# Tuning an antibody against a winged helix-turn-helix protein

The target, from a Streptomyces winged helix-turn-helix domain-containing protein: MRSDGLMRLLGRTRASVLTQVARHRTQTTSDVANATGITLPSASYQLGVLRDGGLVASRRAGQYVQHSLTALGHRLLDADTGDAIGFRRDTEALV

The starting antibody Fv: VH: QVQLVESGPGRVKPSQTLSLTCTVSGDSISRVLLVWNWIRQPAGKELEWIGRIFFNGITKYNPSLKSRVTISVDRSKNEFSLTLNSVTAADTAVYFCGRAFLDGALDYWGQGTLVTVSS VL: AIQMTQSPSTLSASVGDRVTITCRASQDIDDLLAWYQQKPGKAPKLLIYDADSLASGVPTRFSGSGSGTEFTLTISSLQPDDFASYYCQQSFDPWTFGRGTKVEIK

A model of the two together, with the target as the first chain:
């Protein structure tokens, strides 16, 4: 997985959050916040965007919400340079 | 080359509905991880984010406009649209459509279309 | 909503000058900040995303810095093409923009 490509698609902080979710089968919002060094509200927001984007799934497990990668999340992290489904930003030069 | 083009009426009467369409070429409205946005700018004033629709159909709107705004897609035409109900003179602005990924950075913009709300 | 306070509102400068524009967010927005350039009658153009990442095709004289609540756009040596208005934008929901900084010829 190329981390610079991921940052260009998601932003630096959100890419770090997605990568952290991938490190374990499930993680709580607090686990993500602590591991990435951001506030709990920021982690909750970042995970919400990843969920809306179809990269993260969340489920209630007792008192906690647990987060895991979706199939699309796995594909994004495992993508190589030749992936044709549009994971790369095609920003044309303005100069 | 990705291009976005806004279209719709240039003038809308107060209390009526403003409807705009953004036609996308050089990219697919359904391409994974894309987010399609509406932004407006009144003359000499700051840019205002209206809302967005994700590639998967999920919408998010500026709370200041949420009661009046709808964003939708027509995937067969590769277009997305803005509907703003009950317009007033305060809704007079240049309206832009824009593309982003999940980073929230608008890397392609339409050229903008002026909508004037007047009797 | 998160307010973005941009300063100065207008800046007079000469070709070759170092130009600094600041944005302050009313709360911590991590690095979720973009900078845009806009010329009269045209759509904004992305310069900087993620607070400090240069967009493709943007000249290296443009740079961004900051995190949290304080952010800076710097033009190291102003060129004739750089006379324009500049806006910051944060991407916590709802997205909000600064009021802009107009960079004018001195």
């Amino acid at each position: 997985m190329r981390s610079d490509g991921l940052m260009r698609l998601l932003g630096r902080t959100r890419a770090s959050v997605l990568t952290q979710v991938a490190r374990h089968r499930t993680q709580t919002t607090s686990d993500v916040a602590n591991a990435t060094g951001i506030t709990l509200p920021s982690a909750s927001y970042q995970l919400g965007v990843l969920r809306d984007g179809g990269l993260v799934a969340s489920r209630r497990a007792g008192q906690y919400v647990q987060h895991s990668l979706t199939a699309l999340g796995h594909r994004l992290l495992d993508a190589d340079t030749g992936d044709a489904i549009g994971f790369r930003r095609d920003t044309e030069a303005l100069v | 080359q990705v291009q976005l083009v806004e279209s719709g009426p240039g003038r809308v009467k107060p209390s009526q509905t403003l409807s705009l369409t953004c036609t996308v070429s050089g990219d697919s409205i359904s391409r994974v991880l894309l987010v399609w946005n509406w932004i407006r700018q009144p003359a000499g004033k700051e840019l205002e984010w209206i809302g967005r629709i994700f590639f998967n159909g999920i919408t998010k709107y500026n709370p200041s406009l949420k009661s009046r705004v709808t964003i939708s897609v027509d995937r067969s035409k590769n277009e997305f649209s803005l509907t703003l109900n009950s317009v007033t003179a305060a809704d007079t602005a240049v309206y832009f459509c824009g593309r982003a990924f999940l980073d929230g950075a608008l890397d392609y913009w339409g050229q903008g279309t002026l909508v004037t709300v007047s009797s | 909503a998160i307010q973005m306070t941009q300063s100065p509102s207008t800046l007079s400068a000469s070709v070759g000058d170092r130009v600094t524009i600041t944005c302050r967010a009313s709360q911590d927005i991590d690095d979720l900040l973009a900078w845009y350039q806009q010329k009269p009658g045209k759509a904004p153009k992305l310069l900087i995303y993620d607070a400090d990442s240069l967009a493709s095709g943007v000249p290296t004289r443009f740079s961004g810095s900051g995190s949290g609540t304080e952010f800076t756009l710097t033009i190291s040596s102003l060129q004739p093409d750089d006379f324009a208005s500049y806006y910051c934008q944060q991407s916590f929901d709802p997205w909000t923009f600064g009021r802009g900084t107009k960079v004018e010829i001195k």

Residues are numbered sequentially along each chain. Every structure and binding outcome here is computed, not measured.

The heavy chain meets a hydrophobic patch (target L55, L72, L76 and F87), a helix end at target D52 and G53, and the region around target L9 and R89. The light chain faces the more polar target R12, T13, S42 and Y45. Each design modifies the running best, initially the starting antibody.

## 1. Light-chain D30E

Light-chain D30 hydrogen-bonds to target S42. The predicted effect of D30E on binding, judged against the running best, is neutral. The longer glutamate keeps that bond and also reaches target T13 and Q46, to no evident benefit.

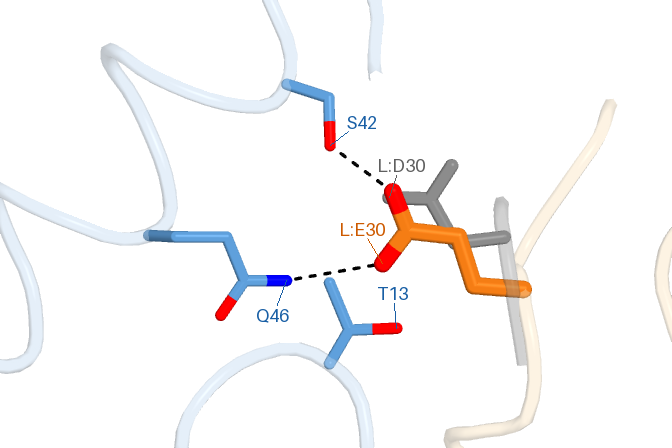
Light-chain D30E, with the old side chain gray, the new one orange, and target T13, S42 and Q46 blue. Dashes in these pictures mark polar contacts in a single prediction; a bond that most other predictions lack is treated as absent in the text.

## 2. Light-chain D31S and D93Y

Light-chain D31 forms a salt bridge with target R12 and hydrogen-bonds to target T13, while light-chain D93 contacts target Y45. Given these swaps, the model expects unaltered binding. Serine hydrogen-bonds to target R12 and tyrosine rests against target Y45, perhaps offsetting the lost bonds.

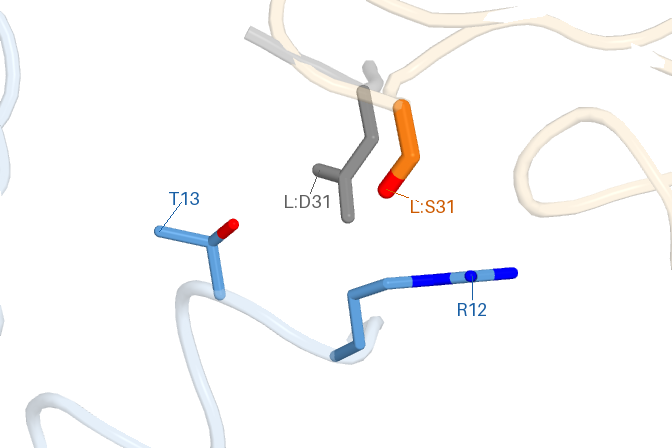
Light-chain D31S beside target R12 and T13.

## 3. Heavy-chain I58R

Heavy-chain I58 lies against target D52. Our calculations indicate that I58R is neutral toward complex formation. Arginine adds a salt bridge to that aspartate, but the cost of stripping water from the charges may cancel the gain.

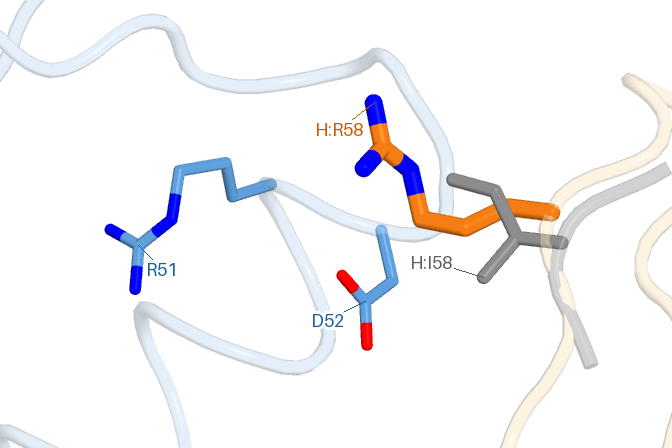
Heavy-chain I58R with target R51 and D52.

## 4. Heavy-chain F101Q and light-chain D30S

Heavy-chain F101 touches target L9 and R89, and light-chain D30 bonds to target S42. The modelled effect on binding is neutral. Glutamine retains the contact with target L9 and serine the bond to target S42, which may be enough.

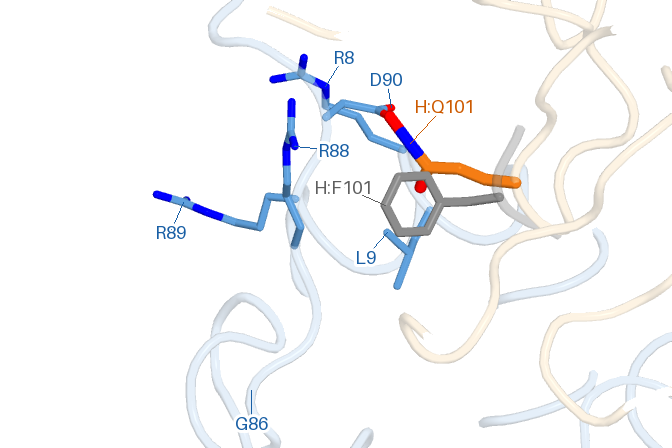
Heavy-chain F101Q among target residues including L9 and R89.

## 5. Light-chain L32I and F92L

Light-chain L32 grazes target R14, Y45 and Q46, while light-chain F92 leans on target Y45. With both swaps, expected binding is unchanged. Isoleucine stays peripheral and leucine still meets the tyrosine, so that contact seems not to need a second ring.

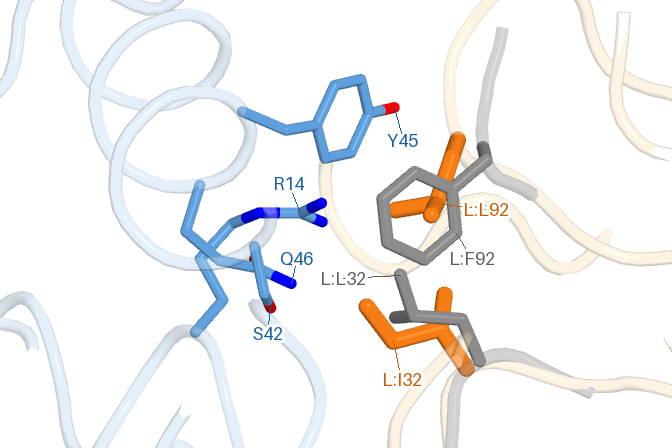
Light-chain L32I and F92L with target R14, S42, Y45 and Q46.

## 6. Heavy-chain Y108T and light-chain S56N

Neither original residue has a lasting contact with the target. The calculations show no shift in complex formation. Threonine stays clear and asparagine only brushes target R8, so both are probably too remote to matter.

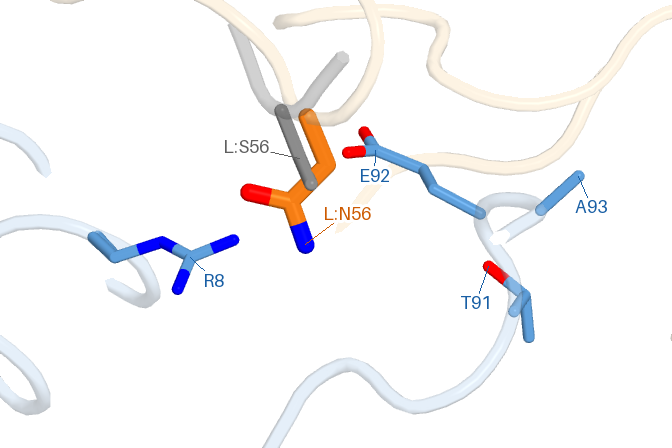
Light-chain S56N with target R8, T91, E92 and A93.

## 7. Heavy-chain F54K and I58N

Heavy-chain F54 covers target D52 and G53, and heavy-chain I58 also touches that aspartate. The predicted effect is a large reduction in binding. The model cannot place the antibody reliably, so the new contacts are unknown. Lost packing over the helix end is a plausible cause, though neither swap is isolated.

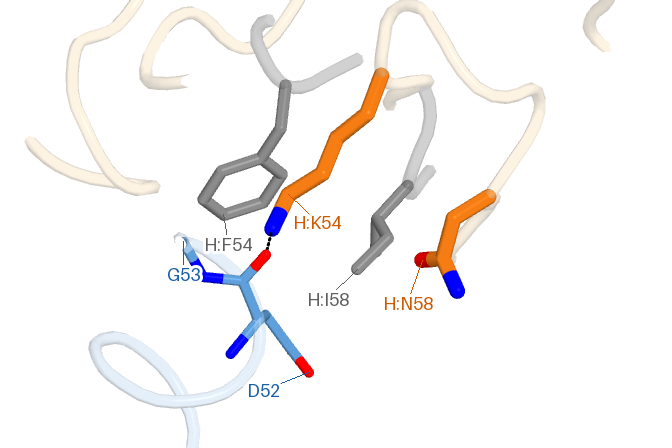
Heavy-chain F54K and I58N with target D52 and G53.

## 8. Heavy-chain D107E

Heavy-chain D107 forms a salt bridge with target R89. Given D107E, the model expects much the same binding. Glutamate preserves the bridge, suggesting that either acid can reach, although heavy-chain D103 loses its own bridge to that arginine.

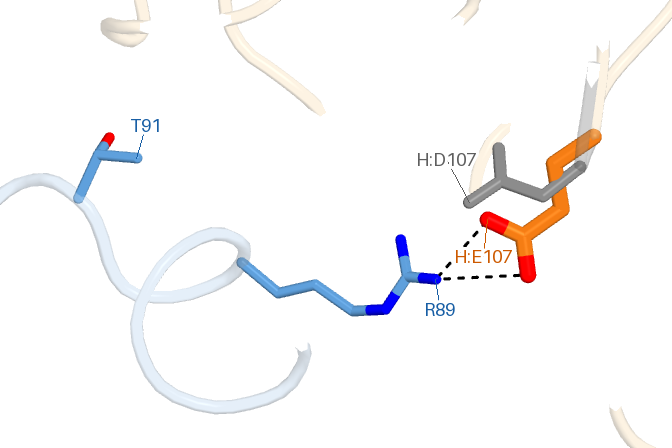
Heavy-chain D107E with target R89 and T91.

## 9. Heavy-chain F55Y and light-chain D93G

Heavy-chain F55 sits against target G53 and L72. Light-chain D93 touches target Y45 and bonds to it through its own backbone. Our calculations indicate that the swaps favor complex formation, making this the running best.

Tyrosine hydrogen-bonds to the backbone of target G53, glycine keeps the bond to target Y45, and heavy-chain D103 gains contacts with target Y45 and V49. Helix ends often expose carbonyls that suit a hydroxyl, which may explain the gain, but either swap could contribute.

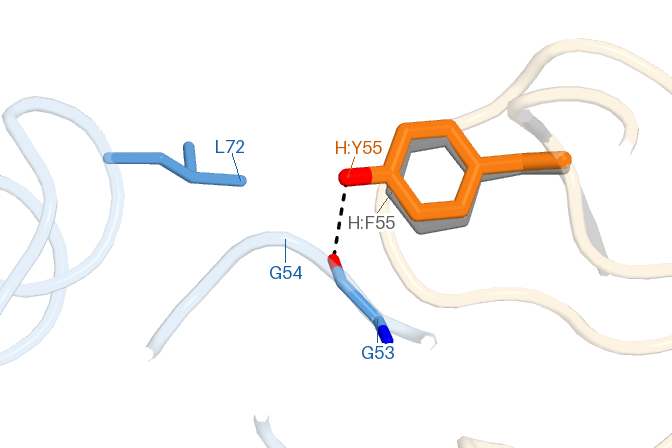
Heavy-chain F55Y with target G53, G54 and L72.

## 10. Heavy-chain V32S and light-chain G93P

Heavy-chain V32 nestles against target L72 and F87, and the backbone of light-chain G93 bonds to target Y45. The computed effect on binding is neutral. Serine largely leaves the patch, while proline trades the bond for packing. Neither original contact appears essential.

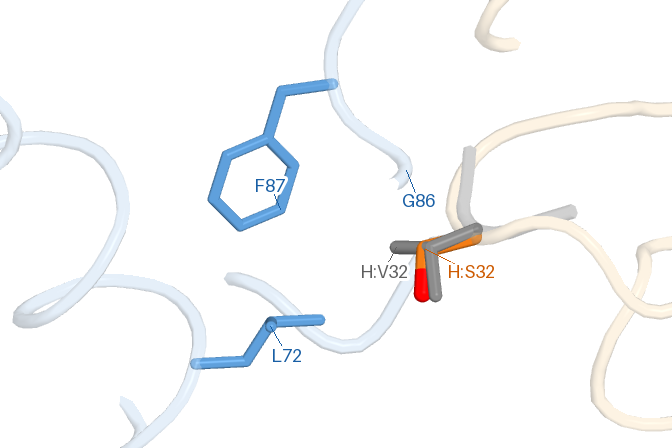
Heavy-chain V32S with target L72, G86 and F87.

## 11. Heavy-chain V32F

The same valine, beside target L72 and F87, now becomes phenylalanine. The model expects greatly diminished binding and finds no dependable arrangement of the complex. Since serine is tolerated here, the likely problem is too much bulk.

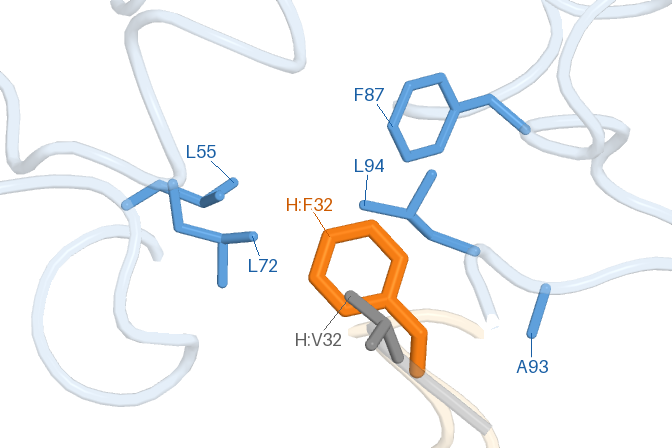
Heavy-chain V32F among target residues including L55, L72 and F87.

## 12. Light-chain F92N

In the running best, light-chain F92 touches target S42, and its backbone bonds to target Q46. The calculations indicate that F92N favors complex formation, so it is carried forward. Asparagine hydrogen-bonds to both residues, and light-chain D28 and D30 gain contacts with target T39 and I38, respectively. An amide probably suits this polar surface better than phenylalanine or leucine does.

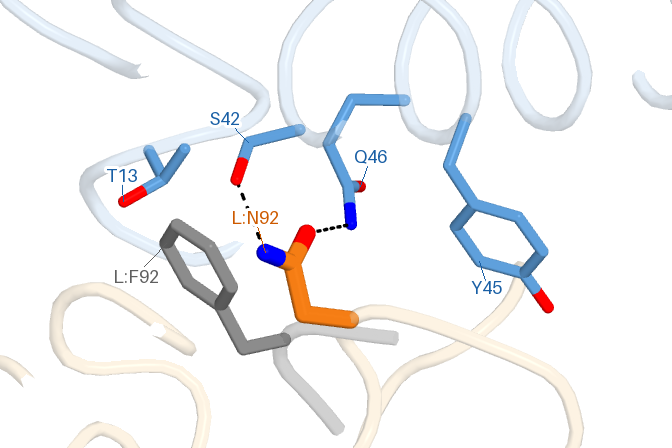
Light-chain F92N with target T13, S42, Y45 and Q46.

## 13. Light-chain D31Y and L32M

Light-chain D31 bonds to target R12 and T13, and light-chain L32 now rests on target T13 and Q46. The predicted effect of the pair is neutral. Methionine keeps leucine's contacts, and tyrosine lies against target R12, perhaps compensating for the lost salt bridge.

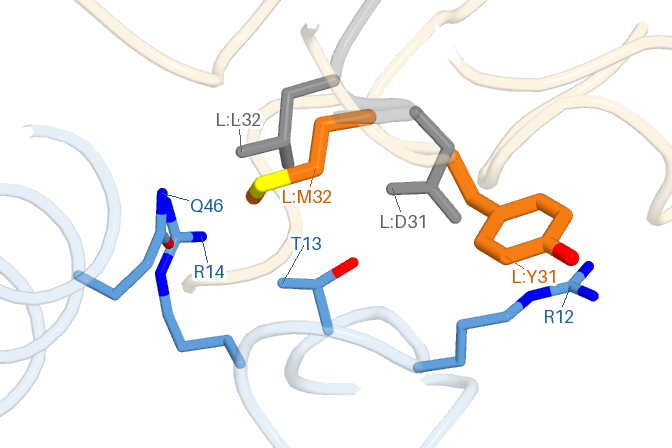
Light-chain D31Y and L32M with target R12, T13, R14 and Q46.

## 14. Heavy-chain N56L and G104W

Heavy-chain N56 hydrogen-bonds to the backbone of target D52, while heavy-chain G104 skims target R14. Given these swaps, the model expects diminished binding. Leucine cannot make that bond, tryptophan manages only glancing contacts, and heavy-chain L102 comes away from target L10. The missing bond, the added bulk or both could be responsible.

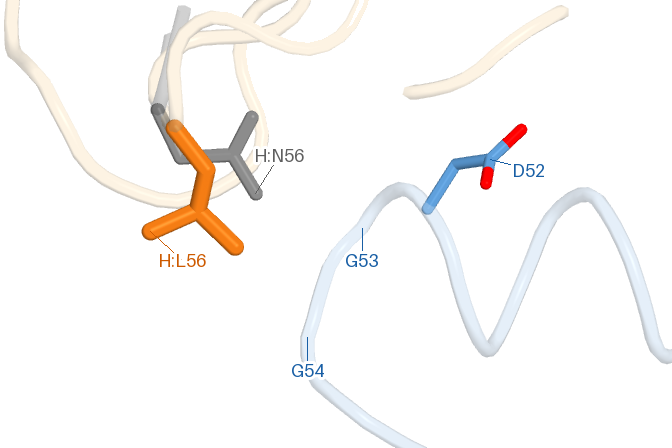
Heavy-chain N56L with target D52, G53 and G54.

## 15. Heavy-chain Y108F

Heavy-chain Y108 has no consistent partner on the target. Our calculations find Y108F neutral toward complex formation. Phenylalanine reaches target T91, but this contact at the rim seems to add little.

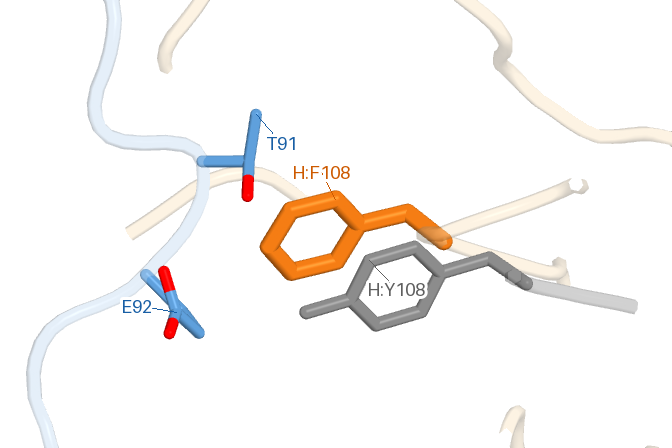
Heavy-chain Y108F with target T91 and E92.

## 16. Heavy-chain Y55Q and I58R

Heavy-chain Y55 touches and hydrogen-bonds to target G53, and heavy-chain I58 meets target D52. The predicted effect is a reduction in binding. Arginine again forms its salt bridge, but glutamine makes no stable contact. Because I58R alone is neutral in design 3, losing the tyrosine is the likelier cause.

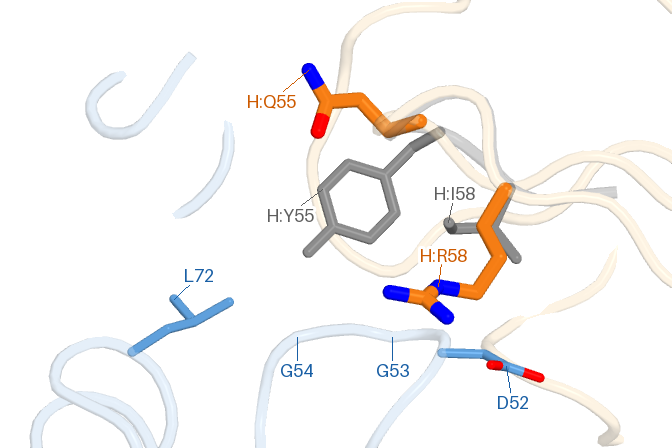
Heavy-chain Y55Q and I58R with target D52, G53, G54 and L72.

## 17. Heavy-chain G104N and light-chain D30E

Heavy-chain G104 hardly reaches target R14, while light-chain D30 touches target I38 and bonds to target S42. Given both swaps, the model expects improved binding, and this becomes the running best.

Asparagine hydrogen-bonds to the backbone of target R8 and L9. Glutamate keeps aspartate's contacts and adds bonds to target T39. D30E is neutral in design 1, which points toward the asparagine, but the glutamate has different partners here and may also help.

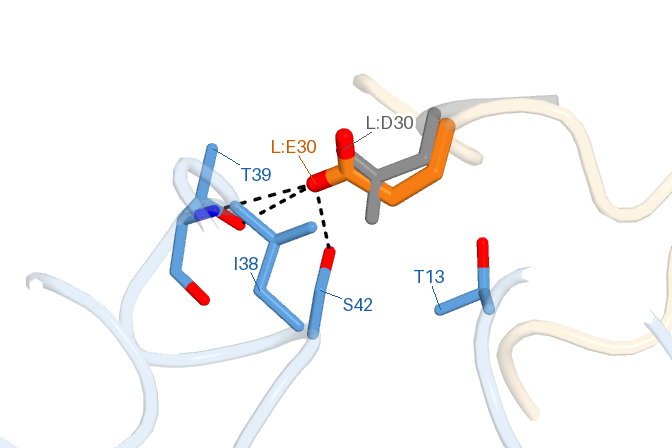
Light-chain D30E with target T13, I38, T39 and S42.

## 18. Heavy-chain D107V and light-chain L32N

Heavy-chain D107 pairs with target R89, and light-chain L32 lies against target T13 and Q46. The calculations indicate little change in complex formation. Valine gives up the salt bridge and touches target A93, while asparagine bonds to target T13. These exchanges may balance out.

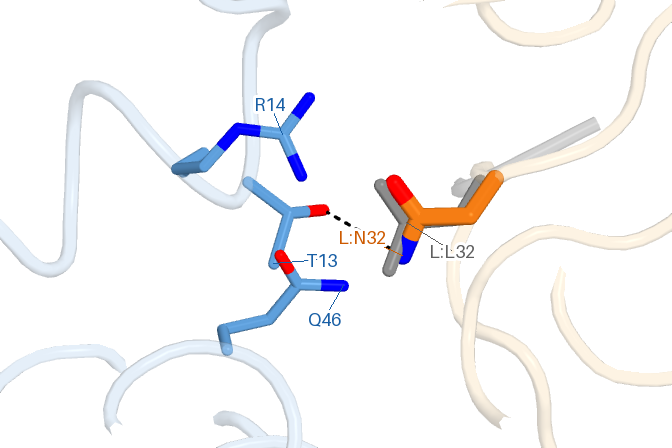
Light-chain L32N with target T13, R14 and Q46.

## What this target wants

The best overall is design 17: VH: QVQLVESGPGRVKPSQTLSLTCTVSGDSISRVLLVWNWIRQPAGKELEWIGRIFYNGITKYNPSLKSRVTISVDRSKNEFSLTLNSVTAADTAVYFCGRAFLDNALDYWGQGTLVTVSS VL: AIQMTQSPSTLSASVGDRVTITCRASQDIEDLLAWYQQKPGKAPKLLIYDADSLASGVPTRFSGSGSGTEFTLTISSLQPDDFASYYCQQSNGPWTFGRGTKVEIK

It carries heavy-chain F55Y and G104N with light-chain D30E, F92N and D93G, and its predicted binding is far better than the starting antibody's.

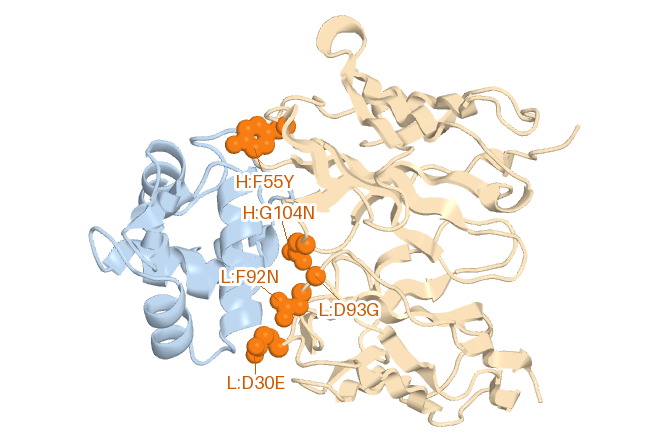
The final complex, with the target pale blue, the antibody pale orange and side chains that differ from the start as orange spheres.

The predictions favor hydrogen bonds added around preserved packing. At the helix end formed by target D52 and G53, that means aromatic heavy-chain F54 and Y55, with the tyrosine and heavy-chain N56 bonding to the target's backbone. Heavy-chain N104 offers a compact amide to the backbone of target R8 and L9. Heavy-chain L33 and L102 supply hydrophobic contacts, though neither is varied.

Along target T39, S42 and Q46, the predictions favor polar partners: an amide at light-chain 92, the only swap shown to help alone, and possibly glutamate at light-chain 30. The salt bridges from light-chain D31 and heavy-chain D107 appear replaceable, and adding one at heavy-chain 58 brings no predicted gain.

The predictions argue against a bulky ring at heavy-chain 32. With less certainty, because the swaps come in pairs, they also disfavor removing the rings at heavy-chain 54 and 55, or combining leucine at heavy-chain 56 with tryptophan at 104.